Side-chain substitutions in a minibinder designed against mimecan

Mimecan, also called osteoglycin, is a small leucine-rich proteoglycan of the extracellular matrix. The site considered here lies near the C-terminal end of the modelled chain, where a short helical stretch and the adjoining loops present nonpolar and aromatic side chains beside the charged residues of a strand.

The target sequence, which may be only part of the protein, is: DLPTCLLCVCLTGSVYCEETTIDSIPALPQETAYLYARFNKIKSIKTKDFADIQKATLKVIDLTGNLIEEIEDGAFSKLLLLEALLLAENRLTRIPALPPKLQLFNANNNRIKNKGIKANAFKKLNNLSYLYLTHNVLEKVPPQIPDTLRVLHLQFNNITSITDDTFCKANDTSYIRDCMDEIRMEGNPIILAKFPNSFICLKMLPFGRYY

The starting minibinder, of 63 residues, is: EKEVKELTAEDLENNPELKKEYEHFYDVVQEILSLAPNQEKRIMRFEFDGELYQQPVEKKKKN

In silico complex, binder last:
Amino acid sequence: DLPTCLLCVCLTGSVYCEETTIDSIPALPQETAYLYARFNKIKSIKTKDFADIQKATLKVIDLTGNLIEEIEDGAFSKLLLLEALLLAENRLTRIPALPPKLQLFNANNNRIKNKGIKANAFKKLNNLSYLYLTHNVLEKVPPQIPDTLRVLHLQFNNITSITDDTFCKANDTSYIRDCMDEIRMEGNPIILAKFPNSFICLKMLPFGRYY
Amino acid sequence: EKEVKELTAEDLENNPELKKEYEHFYDVVQEILSLAPNQEKRIMRFEFDGELYQQPVEKKKKN
């Protein structure tokens, strides 16, 4: 095996394998906290790809611009200290099981469908603040968005309607999403003014088409 | 991250297209306030022509 730090740039705690044409996650030093492997040829993610760092603090993984279409169950969810996972510009149809301390999940520009999002995918992510799902093929807003979310991007999907329980609680008009700063729904086939009950808990209206 | 502009009456008088957009958002915000009996005000924020505008809106009294 070629040592990772001969193929990639390694700094204390960080591994940079940008545009190196790799087709798999390289072996990572045990102390790796940040992995940047953007614009490569990775097609799948397996649990063994991160086996060497289970004792280390992996905080950020950026795999933007790969060819990822399959993620083995448990590959990311077992990374208990992970704070940011960027999978933009890949070929995903599903959202993988996500680790519990995740703060940022970016899956912009994939092929994600609603049936690829488990009903509880985001429910227990009590640190999730940023969720980016722009340019996918969603027909509905994902369910059970956590109370901690500050930014939700859903631009350029196929969303046609919103329910009273999507953002708010239909049986609790006193509920307010105190953390929610921004919802973007531009580029969806939806006229937002038709769903005013869906926004009663929001400090800021979603951006999008209202008339 | 965009700078948010406070919307003024002069802005509305000088730009009929902005005024039309404002009136649509104002009506939506008033409808939301009418559906939420314990809420008396809300910040209206909307984007027009690349600029982000805001204005506090208080619930209208019943006609």
């Amino acid at each position: 095996d070629l040592p990772t730090c001969l193929l990639c740039v390694c700094l204390t705690g960080s591994v940079y394998c940008e545009e190196t044409t790799i087709d798999s996650i390289p072996a990572l030093p045990q102390e790796t906290a940040y992995l940047y492997a953007r614009f490569n040829k990775i097609k799948s993610i397996k649990t063994k790809d991160f086996a060497d760092i289970q004792k280390a603090t992996l905080k950020v993984i950026d795999l933007t611009g790969n060819l990822i279409e399959e993620i083995e169950d448990g590959a990311f969810s077992k990374l208990l200290l992970l704070e940011a996972l960027l999978l933009a510009e890949n070929r995903l149809t599903r959202i993988p099981a996500l680790p519990p301390k995740l703060q940022l999940f970016n899956a912009n520009n994939n092929r994600i469908k609603n049936k690829g999002i488990k009903a509880n995918a985001f429910k227990k992510l009590n640190n999730l603040s940023y969720l980016y799902l722009t340019h996918n093929v969603l027909e509905k807003v994902p369910p059970q968005i956590p109370d901690t979310l500050r930014v939700l991007h859903l631009q350029f999907n196929n969303i046609t309607s919103i329910t009273d329980d999507t953002f708010c609680k239909a049986n609790d008009t006193s509920y307010i999403r105190d953390c929610m700063d921004e919802i973007r729904m531009e580029g969806n086939p939806i006229i937002l003014a038709k769903f005013p009950n869906s926004f009663i808990c929001l400090k800021m209206l979603p951006f999008g088409r209202y008339y | 991250e965009k700078e948010v502009k406070e919307l003024t009456a002069e802005d509305l008088e000088n730009n009929p297209e902005l005024k039309k957009e404002y009136e649509h958002f104002y009506d939506v915000v008033q409808e939301i306030l009418s559906l939420a009996p314990n809420q008396e005000k809300r910040i209206m924020r909307f984007e027009f022509d690349g600029e982000l505008y805001q204005q506090p809106v208080e619930k209208k009294k019943k006609n």

Every structure and binding outcome below comes from computation rather than experiment. In the starting model, helix 2 of the binder lies across target residues from P196 to Y211, and a loop and two strands complete the interface. Each variant is compared with the parent sequence, the best design up to that point, and a substitution is carried forward only if it improves on that parent.

With Q39->V, in the binder loop after helix 2, predicted affinity falls. The glutamine hydrogen-bonds to the backbone of target I200, whereas the valine variant cannot be placed reliably on the target. A valine side chain cannot form such a bond, which may explain the loss.

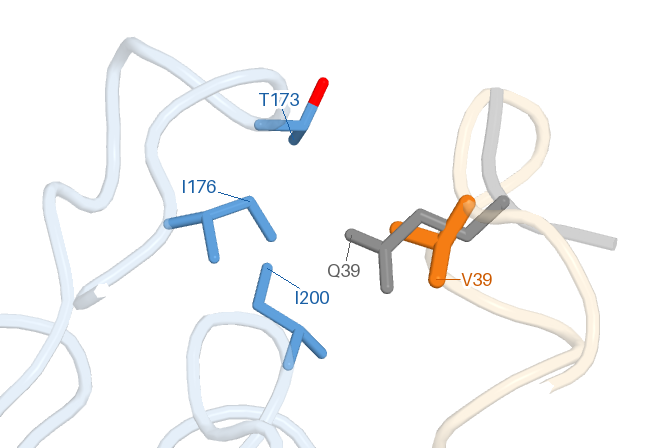
Q39->V overlaid on the parent pose, with the old side chain in gray, the new one in orange and target T173, I176 and I200 in blue. Throughout, dashed lines are the polar contacts of just the one model drawn; a bond that most other predictions lack is treated as absent in the text.

E47->A, in strand 1 of the binder, is predicted to diminish binding. The glutamate forms a salt bridge with target R184 while lying close to the like charge of target E186. Alanine removes both interactions and leaves the binding mode uncertain, suggesting that the attraction outweighs the repulsion in this parent.

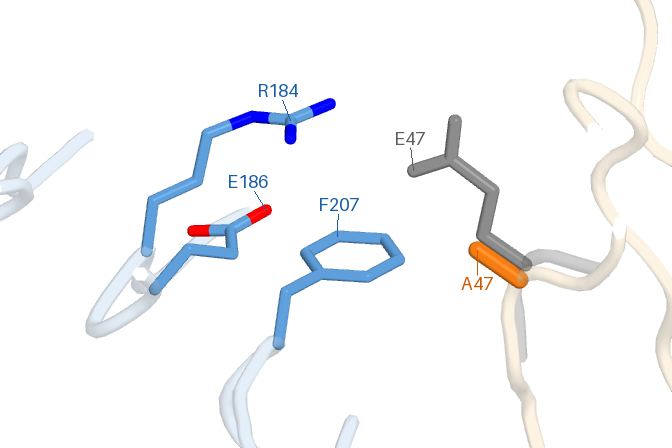
E47->A overlaid on the parent pose, near target R184, E186 and F207.

In helix 2, L35->Q is expected to reduce affinity. The leucine rests against target P196 and N197, and no dependable complex emerges with glutamine. A polar amide is probably a poorer partner for the proline ring.

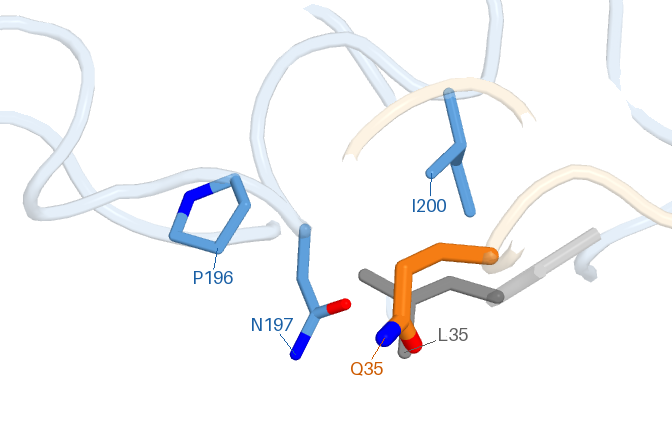
L35->Q beside target P196, N197 and I200.

Predicted affinity falls with the charge reversal E21->K, earlier in the same helix. The glutamate touches target Y211 and hydrogen-bonds to it, while the lysine variant has no well-defined placement. One possible cause is that the charged amine cannot accept a hydrogen bond as a carboxylate does.

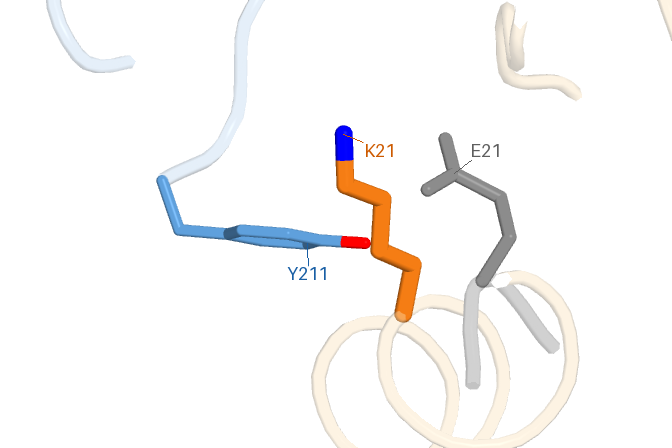
E21->K beside target Y211.

L52->W, in strand 2, leaves predicted affinity about the same. Tryptophan keeps the leucine's contact with target F207 and also reaches E186. Elsewhere, binder V4, V28 and P37 gain contacts with target F207, A193 and T173 respectively, and binder E47 is no longer close to E186. The added contacts bring no evident benefit, so leucine stays.

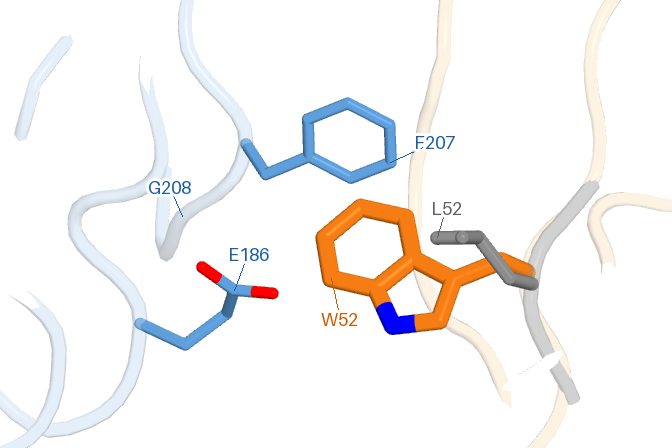
L52->W near target E186, F207 and G208, with the parent overlaid on the new pose.

The strand 1 substitution R45->Y is expected to reduce affinity. Arginine lies against target M204, but with tyrosine the model cannot settle on a bound arrangement. The rigid ring may be a poor replacement for a long, flexible, charged side chain.

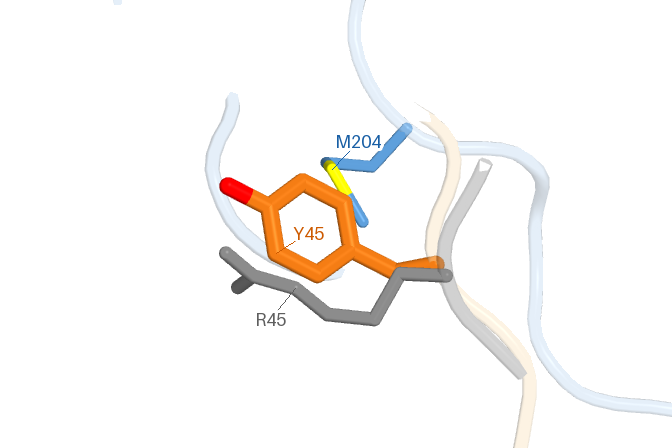
R45->Y overlaid on the parent pose, beside target M204.

V28->E, in helix 2, is predicted to diminish binding. Valine sits against target L205 and Y210, and the glutamate variant yields no trustworthy complex. Burying a carboxylate on this largely nonpolar surface probably costs favorable interactions with water.

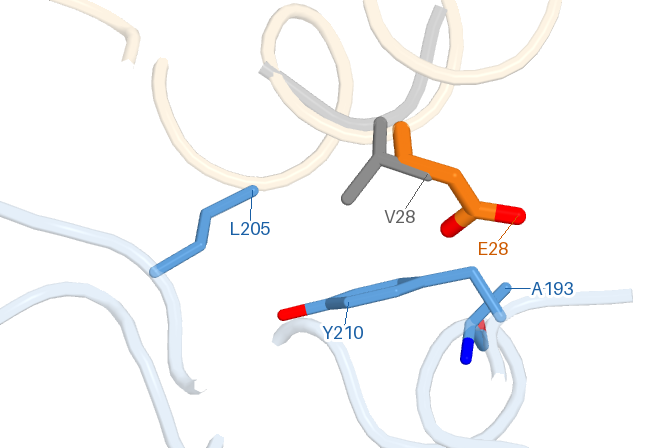
V28->E overlaid on the parent pose, near target A193, L205 and Y210.

With L35->K, predicted affinity falls. The leucine's contacts with target P196 and N197 give way to an uncertain placement, as they do with glutamine. A charged tip seems no better suited to this patch than a neutral polar one.

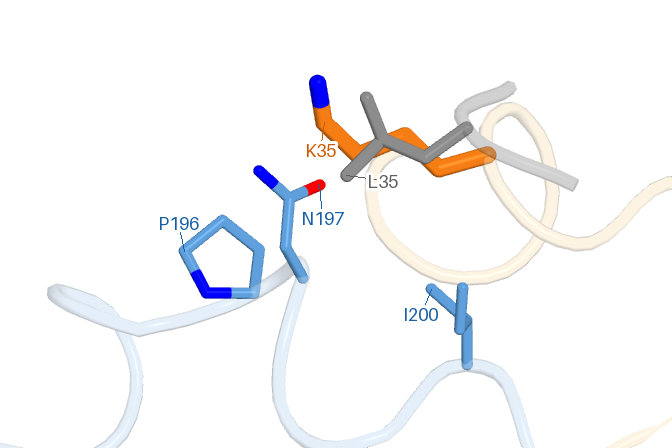
L35->K beside target P196, N197 and I200.

L35->M is also expected to reduce affinity. Methionine is nonpolar, yet it too gives no reliable model of the contact with target P196 and N197. Taken together, the substitutions here suggest that this parent depends on the branched shape of leucine as well as its hydrophobicity.

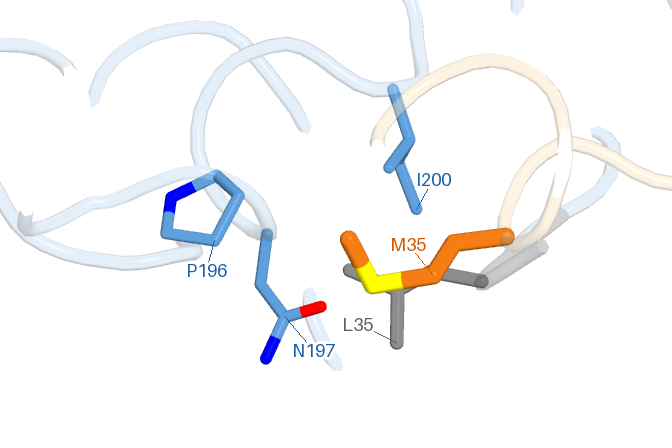
L35->M beside target P196, N197 and I200.

I32->K, in helix 2, has little effect on predicted affinity and is not retained. Isoleucine contacts target P196, F199, I200 and L205, whereas lysine only grazes A193 and P196. The binder shifts, bringing its V4, V28 and L33 against target F207, Y211 and F199 respectively, while V28 leaves target Y210 and binder E31 and L35 leave P196. This rearrangement may compensate for the lost nonpolar contacts.

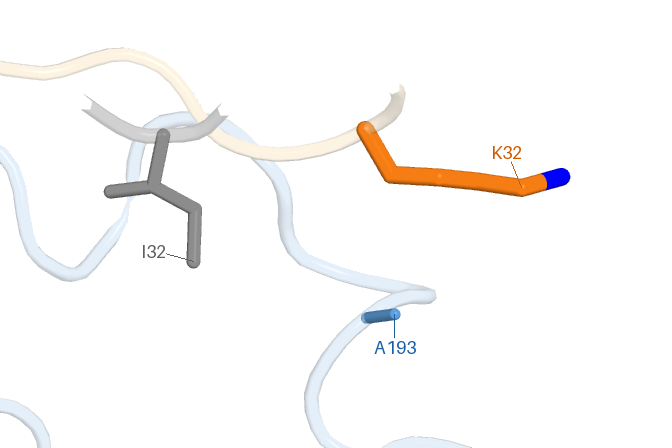
I32->K near target A193, with the parent overlaid on the new pose.

With R42->A, in strand 1, predicted affinity rises. Arginine hydrogen-bonds to the backbone of target I200 and L202, while alanine touches L205 instead. Binder V4, V28 and P37 gain contacts with target F207, A193 and T173 respectively, although V28 loses target Y210 and binder I32 loses target I200. The small methyl group may let the strand settle against the target without the cost of burying a charge. This variant becomes the parent sequence.

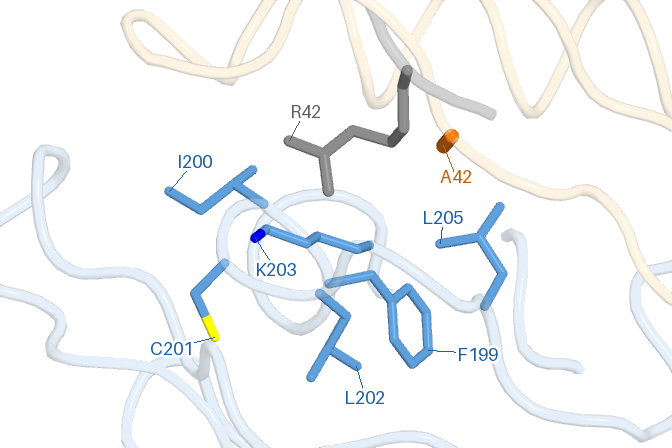
R42->A among target F199, I200, C201, L202, K203 and L205.

N38->D, in the loop after helix 2, is predicted to diminish binding. In the new parent, asparagine touches target S174 and hydrogen-bonds to its backbone. Aspartate keeps the contact but loses the bond, probably because it has a similar shape without the amide's donor group.

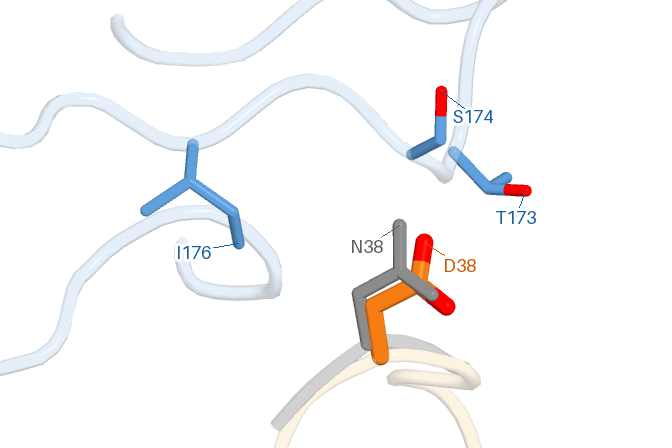
N38->D beside target T173, S174 and I176.

Made alongside A42, L35->M leaves predicted affinity essentially unchanged. Leucine now touches only target P196, and methionine reaches both P196 and N197. Leucine is kept, but the contrast with the earlier methionine variant shows that the effect of a substitution can depend on the surrounding sequence.

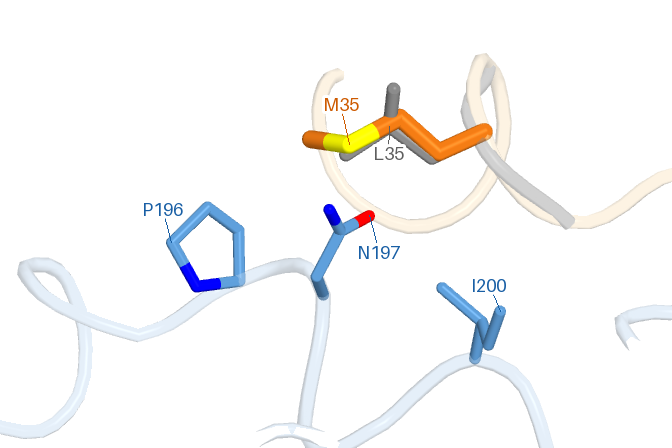
L35->M with target P196, N197 and I200.

Predicted affinity falls sharply with R45->L. In this parent, arginine hydrogen-bonds to the backbone of target D181 and lies along M204 and F207, of which leucine keeps only the F207 contact. Binder V4 and E31 also lose target F207 and P196 respectively, and binder N38 loses its bond to S174. The arginine may therefore help to position the wider interface.

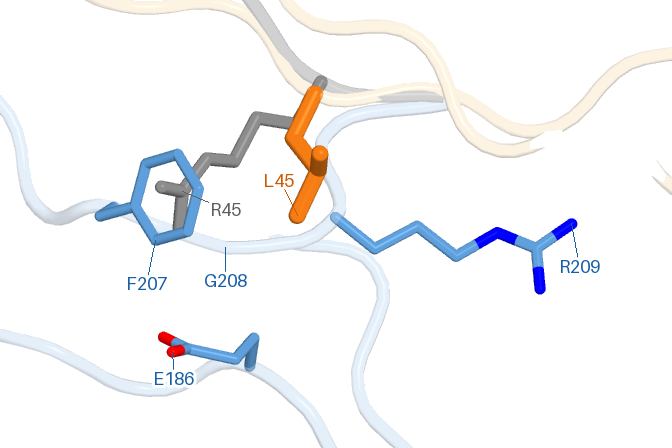
R45->L near target E186, F207, G208 and R209, with the parent overlaid on the new pose.

F25->I, in helix 2, is predicted to boost binding greatly. Both side chains lie against target Y210, so the contacts alone do not explain the gain. The smaller, branched isoleucine may simply fit the tyrosine better. I25 joins A42 in the parent sequence.

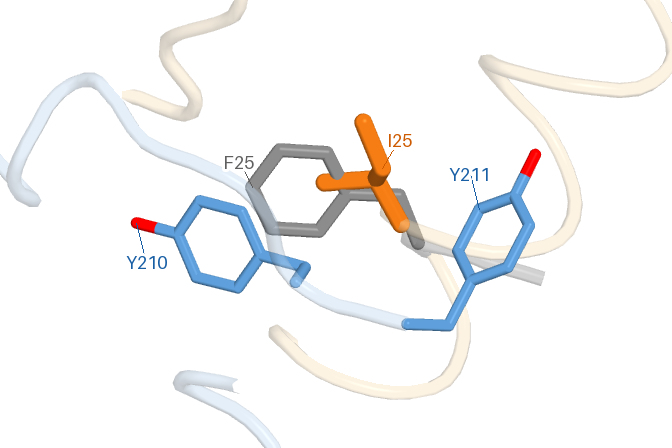
F25->I beside target Y210 and Y211.

With V28->A, predicted affinity holds roughly steady. Valine touches target A193 and Y210, whereas alanine meets Y211. A smaller nonpolar residue appears to be tolerated here, but it offers no advantage and valine is retained.

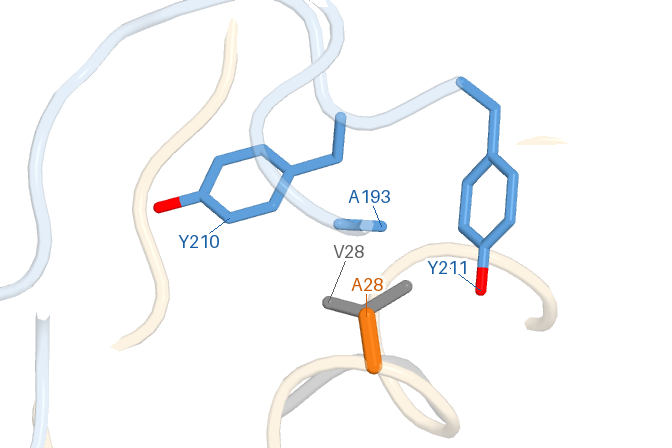
V28->A beside target A193, Y210 and Y211.

R45->F is expected to reduce affinity markedly. Phenylalanine preserves the contacts with target M204 and F207 but cannot supply the hydrogen bond to D181. Binder V4 also loses target F207, and binder N38 parts from S174 altogether. Covering the same nonpolar residues seems insufficient to replace arginine.

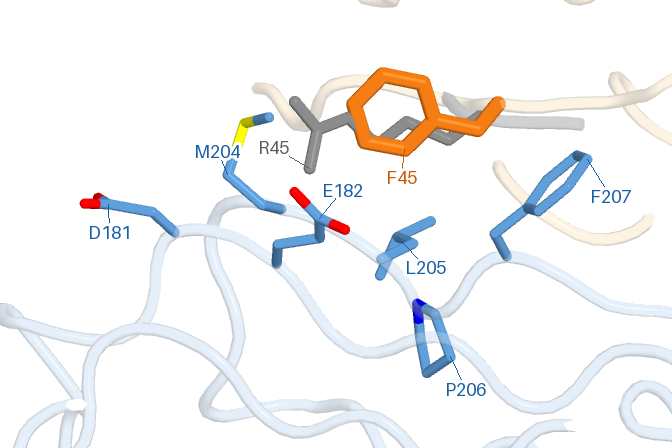
R45->F among target D181, E182, M204, L205, P206 and F207.

With R45->V, predicted affinity falls steeply. Valine touches target M204 and F207 and adds L205 and P206, but the bond to D181 is absent. Leucine, phenylalanine and valine share that loss, making it a likely contributor. It may not be the whole explanation, since tyrosine also fares worse than arginine in the starting design, where the bond is not seen.

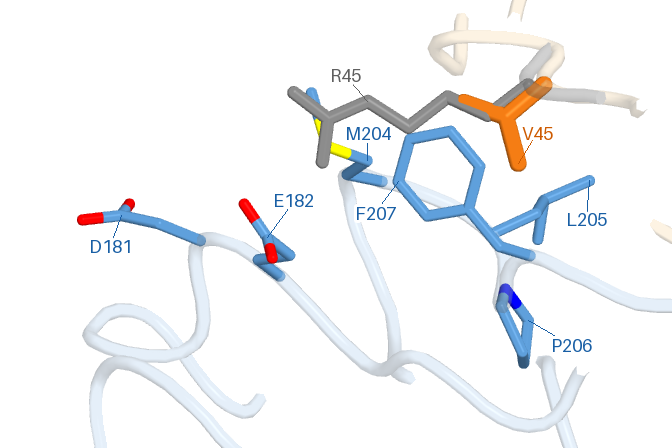
R45->V among target D181, E182, M204, L205, P206 and F207.

The best design overall carries R42->A and F25->I. Its interface is modelled with confidence, and its predicted affinity is far higher than that of the starting design.

Its sequence is: EKEVKELTAEDLENNPELKKEYEHIYDVVQEILSLAPNQEKAIMRFEFDGELYQQPVEKKKKN

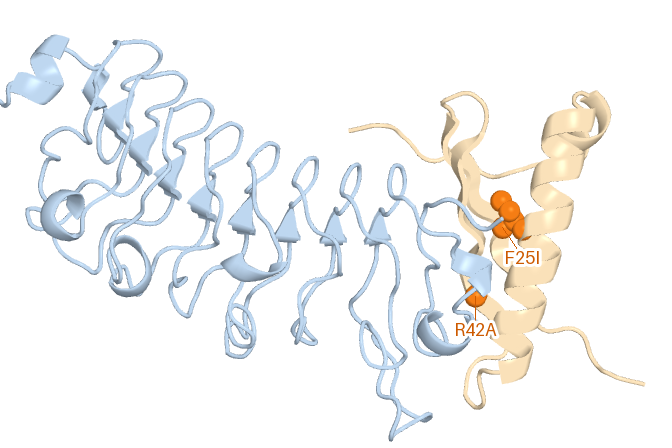
The final complex, with the target in pale blue, the binder in pale orange and the substituted side chains I25 and A42 as orange spheres.

Against this site, the predictions favor a largely nonpolar helical face. Binder I25, V28, V29, I32 and L35 together cover target A193, P196, F199, L205 and Y210, with binder H24 meeting Y211. Isoleucine is strongly preferred to phenylalanine at position 25. Position 28 accepts valine or alanine but disfavors glutamate. At position 35 leucine is the most dependable choice, glutamine and lysine are disfavored, and methionine is tolerated only in the parent carrying A42. Lysine at position 32 is accommodated with a shift in pose and no gain.

Beyond the helix, the predictions favor hydrogen bonds to the target backbone. The binder amides N38 and Q39 bond to target S174 and to I200 and L202 respectively, while binder I43 pairs backbone to backbone with K203 and L205. Position 42 is better served by alanine than by arginine, despite the bonds given up. Position 45 shows the clearest need for arginine, which reaches target D181 while lying along M204 and F207. Binder V4 and L52 also cover F207, and tryptophan at position 52 adds no predicted benefit. The models argue against aliphatic or aromatic replacements for R45, aspartate at position 38 and valine at position 39. They also disfavor E21->K and E47->A in the starting design, although neither glutamate contacts the target in the final model.